Engineer: The target is antibiotic biosynthesis monooxygenase from Erysipelothrix: MLHKYKEIKRFEVTKDYSQIHMTNFMENSIVKGLPGFESIEMGLNSSNPDYDLVVISFTWESKEAFMNFKKSDAHLQSHKKRTPNPKILKYSATHFEVTDEWSQ

The starting antibody Fv, numbered sequentially along its heavy (HC) and light (LC) chains, is: VH: QVQLVESGGGVVRPGRSLRLSCAASGFTFSSFWMNWVRQAPGKGLEWVAYIKQNSSEKYYRDSVKGRFTISRDDSKNTLYLQMNSLRTEDTAVYYCARDVVTYDKNDNDQLEFDVWGLGTTVTVSS VL: DIVMTQSPLSLSVTPGEPASISCRSSQSLVEDDGIIFLDWYLQKPGHSPQLLIYLVSKRASGVPDRFSGSGSGTEYTLKISRVEAEDVGVYYCMQDSFLPTTFGQGTKLEIK

The two are predicted to dock like this:
């Protein structure tokens, strides 16, 4: 039985940047159509007065599919020759295997 | 044999133009990103510009932006650097360097600037 | 721009002895998944630069195993376990994680 695999990316961005960030990220994401990629979701929390929180969730069919992407030429190249963005104040990511879920 | 050979250097007065060429052989040139790196006499290495495959992205160091243009002709396996409005501080040996972007799942070949040319000298003096 | 600062700028080594060169970045080079485009190059006298180490610690083809690289964050080190006469030249670190690509000032290695 294959467990789904998820990655969560968290961006704290300046108040004037959250919509631009979400739009650019969705348009420029390289995961769409890749083997084993299932879905991408975005969320926004604007409650903090100093920044907006943008959360991006990726769902993969399996850990193998996620790891194949992470080792890919496209992924490695996306970390090379990046333009620094001062509107992005903080970034973190985590990933995990989905071991249980419930829905109606 | 993988090889890069620069040409087009020379001695020119400030304000003039030069066009450098970098001839590539022994590899599939169109698949690689390409860089120009320069070295002033007695000084260190300084990155100048790069270009992705298919010319899909170009980027320049601030001091040459607006004066230099990087380009490539994949049908001729040649990289170019058009240098306009030259200044004395542009005096250097100019190298081209390829940038490896391929990955094999059994062998990670993400080499950076793994092949460099021999360099061509640009001297800008009055 | 990310400034890469090398130390020492000059190094005189007895053949067979170890050498160590450090490179400090003005900002962290670490991204998600720990991918760091940090290289070391050697420029022998009268020659163009050649790649020694890429991705912090991986040796380029044909580079002897006496060369090793390490580091993370803002601190990176090139070590030569036993210096040989052919190792003479100027060593550069380079970061390629962020534009513009930047080099350290260089470290000249000589044999005494």
């Amino acid at each position: 039985m294959l467990h789904k695999y998820k990655e969560i990316k968290r961006f704290e961005v300046t108040k004037d940047y959250s919509q631009i960030h979400m739009t650019n990220f969705m348009e420029n994401s390289i995961v769409k159509g890749l083997p084993g990629f299932e879905s991408i979701e975005m969320g926004l929390n604007s409650s903090n007065p100093d920044y907006d929180l943008v959360v991006i969730s990726f769902t993969w069919e399996s850990k193998e599919a996620f790891m194949n992407f992470k080792k890919s030429d496209a992924h490695l190249q996306s970390h090379k020759k990046r333009t620094p963005n001062p509107k992005i104040l903080k970034y973190s990511a985590t990933h995990f295997e989905v071991t249980d879920e419930w829905s109606q | 044999q993988v090889q890069l050979v620069e040409s087009g250097g020379g001695v020119v007065r400030p304000g003039r133009s030069l066009r450098l060429s970098c001839a590539a052989s022994g590899f599939t040139f169109s698949s690689f990103w390409m860089n120009w790196v320069r070295q002033a006499p007695g000084k260190g290495l300084e990155w100048v510009a790069y270009i992705k495959q298919n010319s899909s992205e170009k980027y320049y160091r601030d001091s040459v932006k607006g004066r230099f243009t990087i380009s490539r002709d994949d049908s001729k396996n040649t990289l170019y650097l058009q240098m306009n409005s030259l200044r004395t501080e542009d005096t250097a040996v100019y190298y081209c360097a390829r940038d490896v972007v391929t990955y094999d799942k059994n062998d990670n070949d993400q080499l950076e600037f793994d092949v460099w040319g021999l360099g061509t000298t640009v001297t800008v003096s009055s | 721009d990310i400034v890469m600062t090398q130390s020492p700028l000059s190094l005189s080594v007895t053949p067979g002895e170890p050498a160590s060169i450090s490179c400090r970045s003005s900002q962290s080079l670490v991204e998600d998944d720990g991918i760091i485009f940090l290289d070391w190059y050697l420029q022998k006298p009268g020659h163009s630069p050649q790649l020694l180490i890429y991705l912090v610690s991986k040796r380029a083809s044909g580079v002897p195993d006496r060369f090793s690289g390490s580091g993370s964050g803002t601190e990176y080190t090139l070590k030569i376990s036993r210096v040989e006469a052919e190792d003479v030249g100027v060593y550069y670190c380079m970061q390629d994680s962020f534009l513009p690509t930047t080099f350290g000032q260089g470290t000249k290695l000589e044999i005494k």

Analyst: Every structure and binding outcome here is a computed prediction, not a measurement.

Engineer: True or false: the LC F37→Y mutant is predicted to bind less tightly than the starting design.

Analyst: True, so the start remains the working design. In CDR-L1, F37 rests against target H79 and K80. Tyrosine adds a hydroxyl that may be hard to accommodate there, but the mutant has no reliable pose to confirm this.

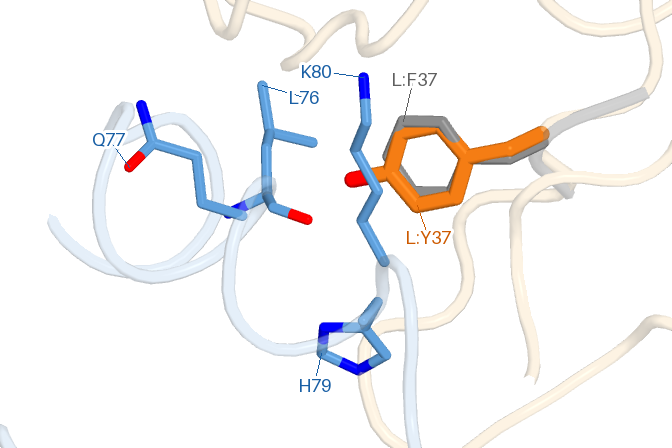
LC F37→Y is overlaid on the earlier pose near target H79 and K80, with the old side chain gray, the new one orange and target residues blue. Throughout, dashed lines are the polar contacts of just the one model drawn; the text counts only contacts that most of the models share.

Engineer: Would LC D32→Y help or hurt the interaction?

Analyst: Neither, really, by prediction, so D32 stays. This CDR-L1 aspartate forms a salt bridge with target K9 and hydrogen bonds with H79 and Y91. Tyrosine instead lies against target F11, H79 and Y91, so aromatic packing may compensate for the lost polar bonds.

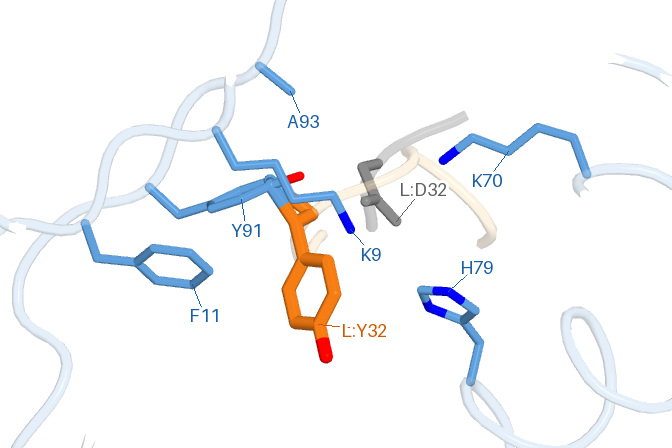
LC D32→Y is shown with target K9, F11, H79 and Y91.

Engineer: Predict the consequence of HC T102→G for target engagement.

Analyst: Probably stronger engagement, and this becomes the working design. Neither residue makes much contact, but CDR-H3 rearranges: HC V100 settles against target Q77 and K80, while HC Y103 loses its packing with target K71 and L76 and its backbone hydrogen bond to D73. Glycine's flexibility may let the loop sit more comfortably.

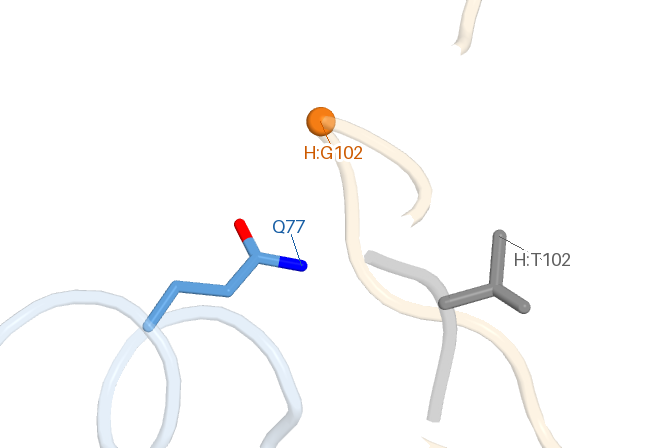
HC T102→G is shown near target Q77, with the old binder overlaid on the new pose.

Engineer: What's the binding outcome of HC N35→Q/Y103→N?

Analyst: A predicted reduction, so neither is kept. In CDR-H1, N35 hydrogen-bonds to target K81, which the longer glutamine only grazes. In CDR-H3, N103 gains hydrogen bonds to target D73 where tyrosine makes little contact. The loss at K81 may outweigh that gain, though the substitutions aren't separated.

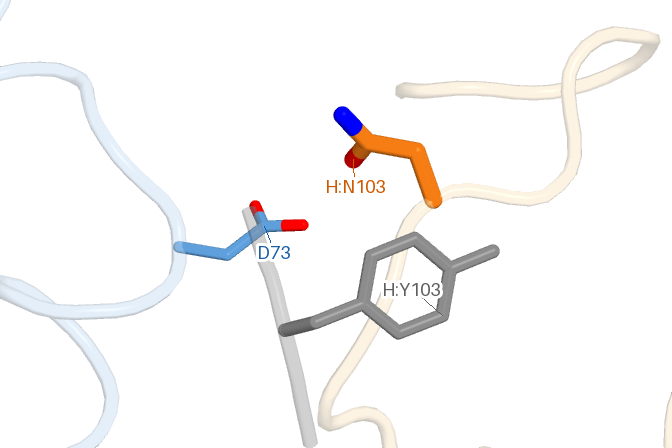
HC Y103→N is shown beside target D73, with the old binder overlaid on the new pose.

Engineer: Say whether HC Q110→N/LC D33→K hurts or helps binding.

Analyst: It hurts badly in the prediction, and both are dropped. HC Q110 in CDR-H3 hydrogen-bonds to target D73 and touches L76. LC D33 in CDR-L1 pairs with target K70, although it also lies near the acidic E7. Lysine could repel K70 and asparagine could fall short of D73, but there is no dependable pose to check either idea.

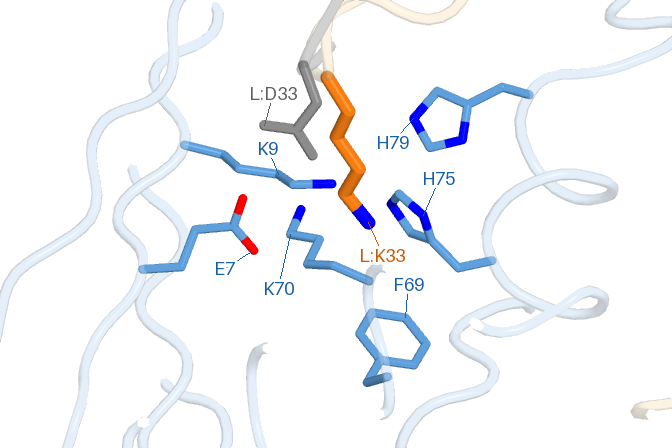
LC D33→K is overlaid on the earlier pose near target E7, K9 and K70.

Engineer: True or false: HC V100→P/LC L99→S is predicted to bind less tightly than the working design.

Analyst: True, far less tightly, so the working design stands. HC V100 contacts target Q77 and K80, while LC L99 in CDR-L3 lies along target K81 and bonds backbone to backbone with R82. The mutant cannot be placed with confidence. Proline may distort CDR-H3, serine may sacrifice nonpolar packing, or both.

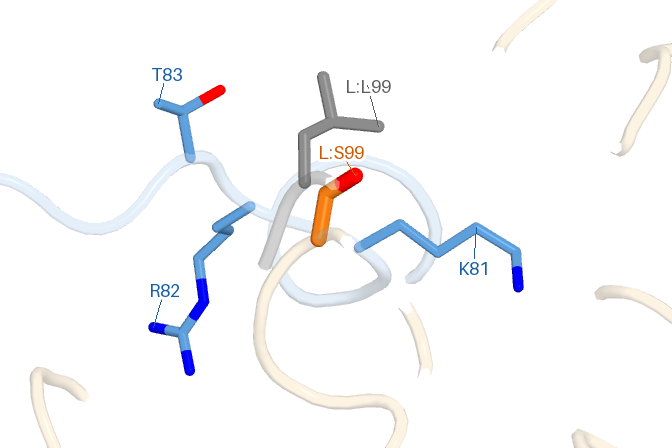
LC L99→S is shown with target K81, R82 and T83.

Engineer: Would LC E31→Q help or hurt?

Analyst: Hurt, by a large predicted margin, so E31 stays. This CDR-L1 glutamate rests on target H79 and forms a salt bridge with R82. Glutamine has a similar size but no charge, which suggests that the charge matters, although the mutant's pose is uncertain.

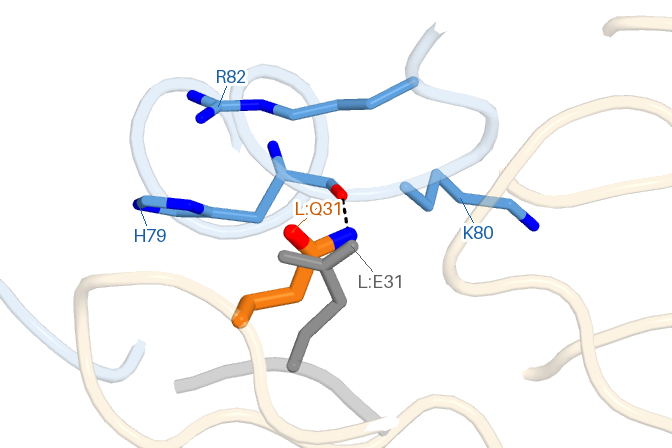
LC E31→Q is shown with target H79, K80 and R82.

Engineer: Predict the consequence of LC G34→D for engagement.

Analyst: Probably much stronger engagement, and it joins the working design. Glycine has no steady contact, and aspartate sits near the like-charged target E7, which doesn't explain the gain. Elsewhere in CDR-L1, V30 now meets target Y91, and LC E31 reaches target P84 and the N85 backbone. Reshaping this loop may be the benefit, even as HC V100 loses its packing and HC V101 its backbone bond to target Q77.

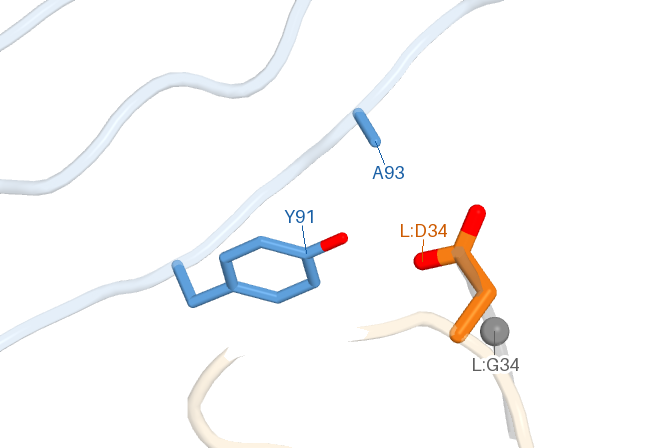
LC G34→D is shown near target Y91 and A93, with the old binder overlaid on the new pose.

Engineer: What's the binding outcome of HC D99→S?

Analyst: A predicted reduction, so D99 is retained. From CDR-H3, it forms salt bridges with target K80 and K81, whereas the short, neutral serine makes no lasting contact. HC E112 gains packing against K80, apparently too little to replace an acid beside these lysines.

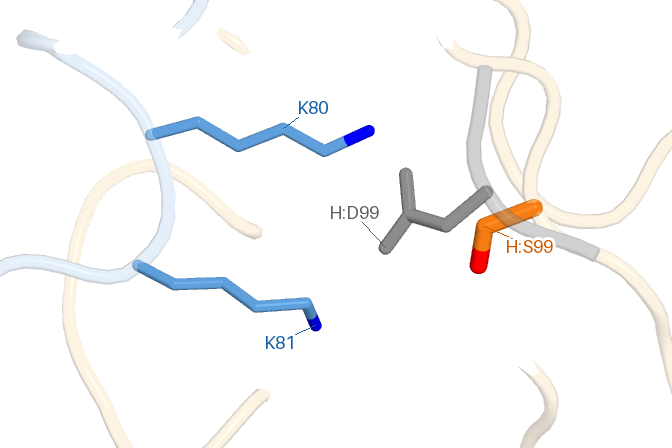
HC D99→S is shown with target K80 and K81.

Engineer: Say whether HC E112→G/F113→V hurts or helps.

Analyst: It helps predicted binding, and both enter the working design. That is despite giving up the salt bridge from E112 to target K80, the glancing contact of F113 with target K81, and LC I35's packing against target L76. Further along CDR-H3, D104 gains packing and a backbone hydrogen bond with target D73, though their like charges come close. The loop may be settling better, but neither substitution can take the credit alone.

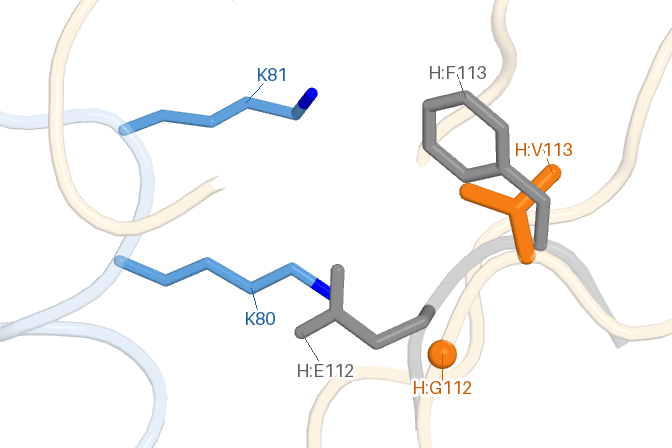
HC E112→G/F113→V is shown with target K80 and K81.

Engineer: True or false: HC E57→N/G102→P is predicted to bind less tightly than the working design.

Analyst: True, by a wide margin, and neither is kept. Position 57 in CDR-H2 has no stable contact either way. Proline adds packing against target D73 and L76, but HC V101, Y103 and D104 lose contacts with target K80, L76 and D73, respectively. Together with the threonine comparison, this suggests position 102 benefits from glycine's freedom, though the other substitution may contribute.

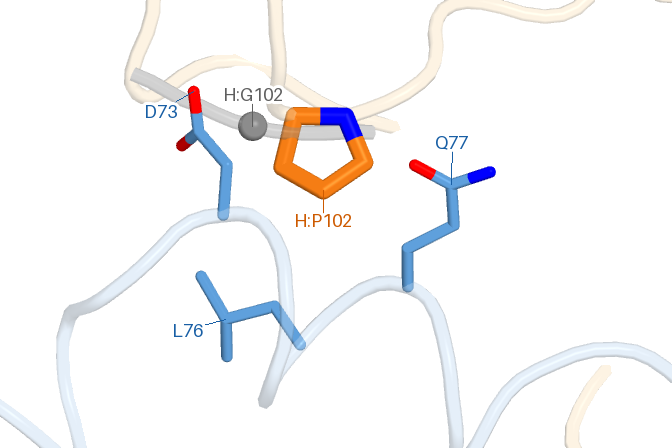
HC G102→P is shown with target D73, L76 and Q77.

Engineer: Would LC D34→Q help or hurt?

Analyst: Hurt, according to the prediction, so D34 stays. In the working design, the aspartate only brushes target Y91 and A93. Glutamine lies against A93 and hydrogen-bonds to its backbone, so the contacts don't account for the decline. Aspartate may act through loop shape or overall charge.

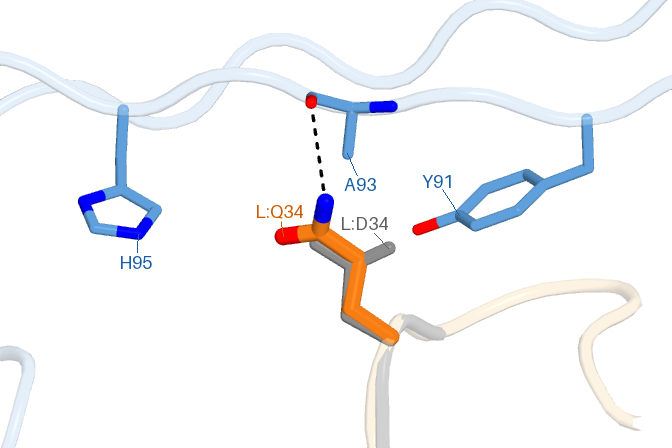
LC D34→Q is shown with target Y91, A93 and H95.

Engineer: Predict the consequence of LC S97→W for engagement.

Analyst: Probably much weaker engagement, so serine remains. Either residue at this CDR-L3 position bonds through its backbone to the backbone of target K81 and R82. Tryptophan adds packing against R82, while LC F37 loses touch with target L76. The bulky ring may disturb the neighboring loop, though the contacts hardly explain so large a drop.

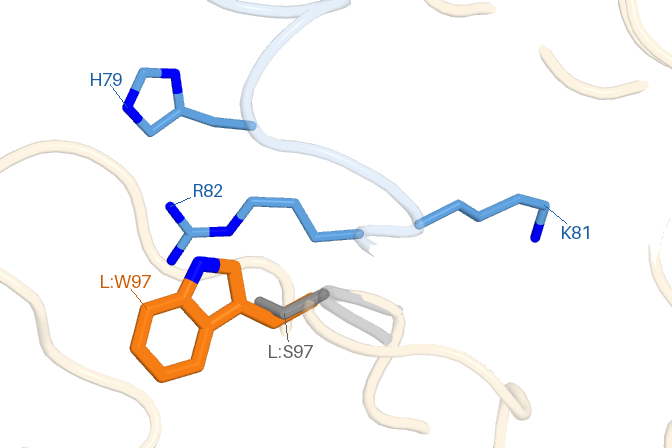
LC S97→W is shown with target H79, K81 and R82.

Engineer: What's the binding outcome of HC D99→E/LC E31→Y?

Analyst: A predicted reduction, and both are set aside. HC E99 keeps the salt bridges to target K80 and K81, and LC Y31 keeps the contacts with target P84, N85 and I88. However, HC N35 and LC T101 lose their hydrogen bonds to K81, and HC V101 leaves K80. The longer acid may upset the arrangement around the lysines, or the lost charge at LC 31 may be responsible.

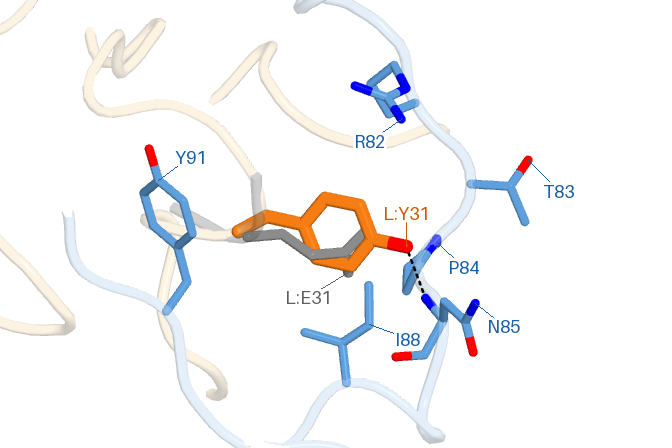
LC E31→Y is shown with target R82, P84, N85 and I88.

Engineer: Say whether LC D32→L hurts or helps.

Analyst: Neither, as modelled, so the working design is unchanged. Leucine keeps the backbone bond to target K9 and the contact with F11. It gives up aspartate's hydrogen bond to target H79 and replaces the salt bridge to R82 with packing. LC E31 takes over pairing with R82, which may help balance the exchange.

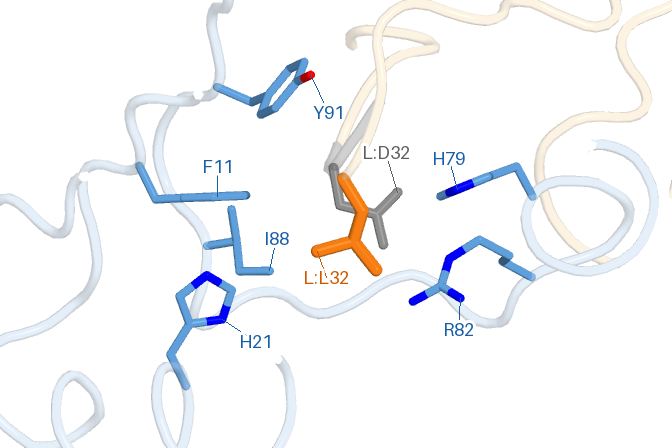
LC D32→L is shown with target F11, H79 and R82.

Engineer: True or false: HC Y50→N is predicted to bind less tightly than the working design.

Analyst: False; predicted binding is roughly equal, and Y50 stays. Both side chains touch target K81 from CDR-H2, so the ring appears dispensable. HC N35 loses its hydrogen bond and HC D99 its salt bridge to K81, suggesting that not every bond to this lysine is essential.

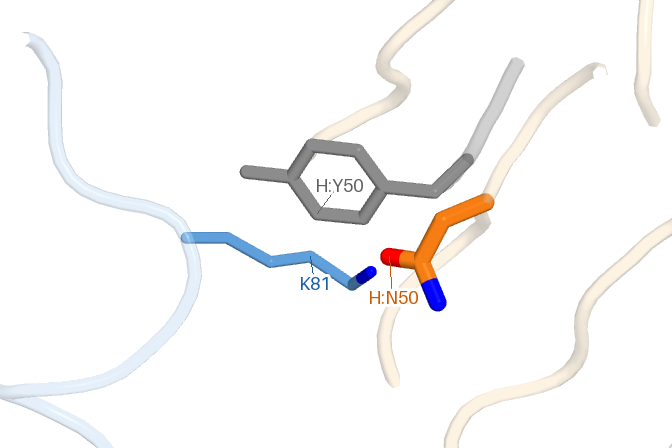
HC Y50→N is shown beside target K81.

Engineer: Which design ranks best overall?

Analyst: The one carrying HC T102→G/E112→G/F113→V and LC G34→D, which is predicted to bind far better than the start and has a confidently modelled interface: VH: QVQLVESGGGVVRPGRSLRLSCAASGFTFSSFWMNWVRQAPGKGLEWVAYIKQNSSEKYYRDSVKGRFTISRDDSKNTLYLQMNSLRTEDTAVYYCARDVVGYDKNDNDQLGVDVWGLGTTVTVSS VL: DIVMTQSPLSLSVTPGEPASISCRSSQSLVEDDDIIFLDWYLQKPGHSPQLLIYLVSKRASGVPDRFSGSGSGTEYTLKISRVEAEDVGVYYCMQDSFLPTTFGQGTKLEIK

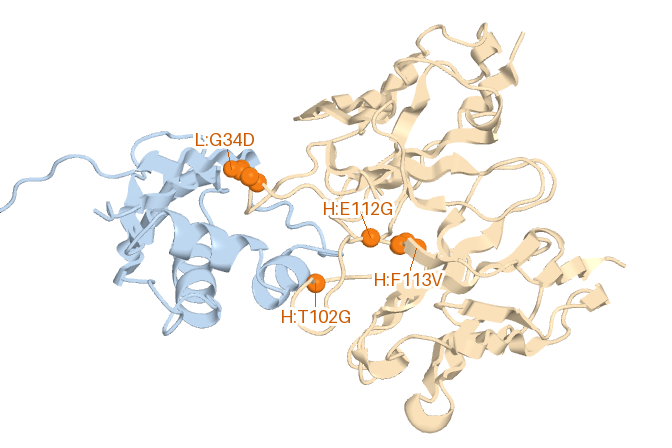
The whole final complex is shown with the target pale blue, the binder pale orange and the side chains that differ from the start as orange spheres.

Engineer: What does this target want from a binder?

Analyst: The predictions favor acids and close packing around the target's basic loop, K80 to R82. HC D99 and LC D96 pair with the lysines, HC W33 and LC L99 pack alongside, and HC N35 and LC T101 offer short polar side chains to K81. CDR-L3 holds the same loop through backbone hydrogen bonds, with a small serine preferred to tryptophan at LC 97.

In CDR-L1, they favor glutamate at 31, aspartate at 34 and phenylalanine at 37, while LC D33 pairs with target K9 and K70. LC 32 tolerates tyrosine or leucine, and HC 50 tolerates asparagine. Along the target helix bearing D73, L76 and Q77, they favor a CDR-H3 with glycine at 102 and the G112/V113 pair, probably for loop shape.

The predictions argue against removing the charge at HC 99 or LC 31, or adding a hydroxyl at LC 37. Prolines at HC 100 or 102 and lysine at LC 33 also look risky, though that evidence comes only from paired substitutions.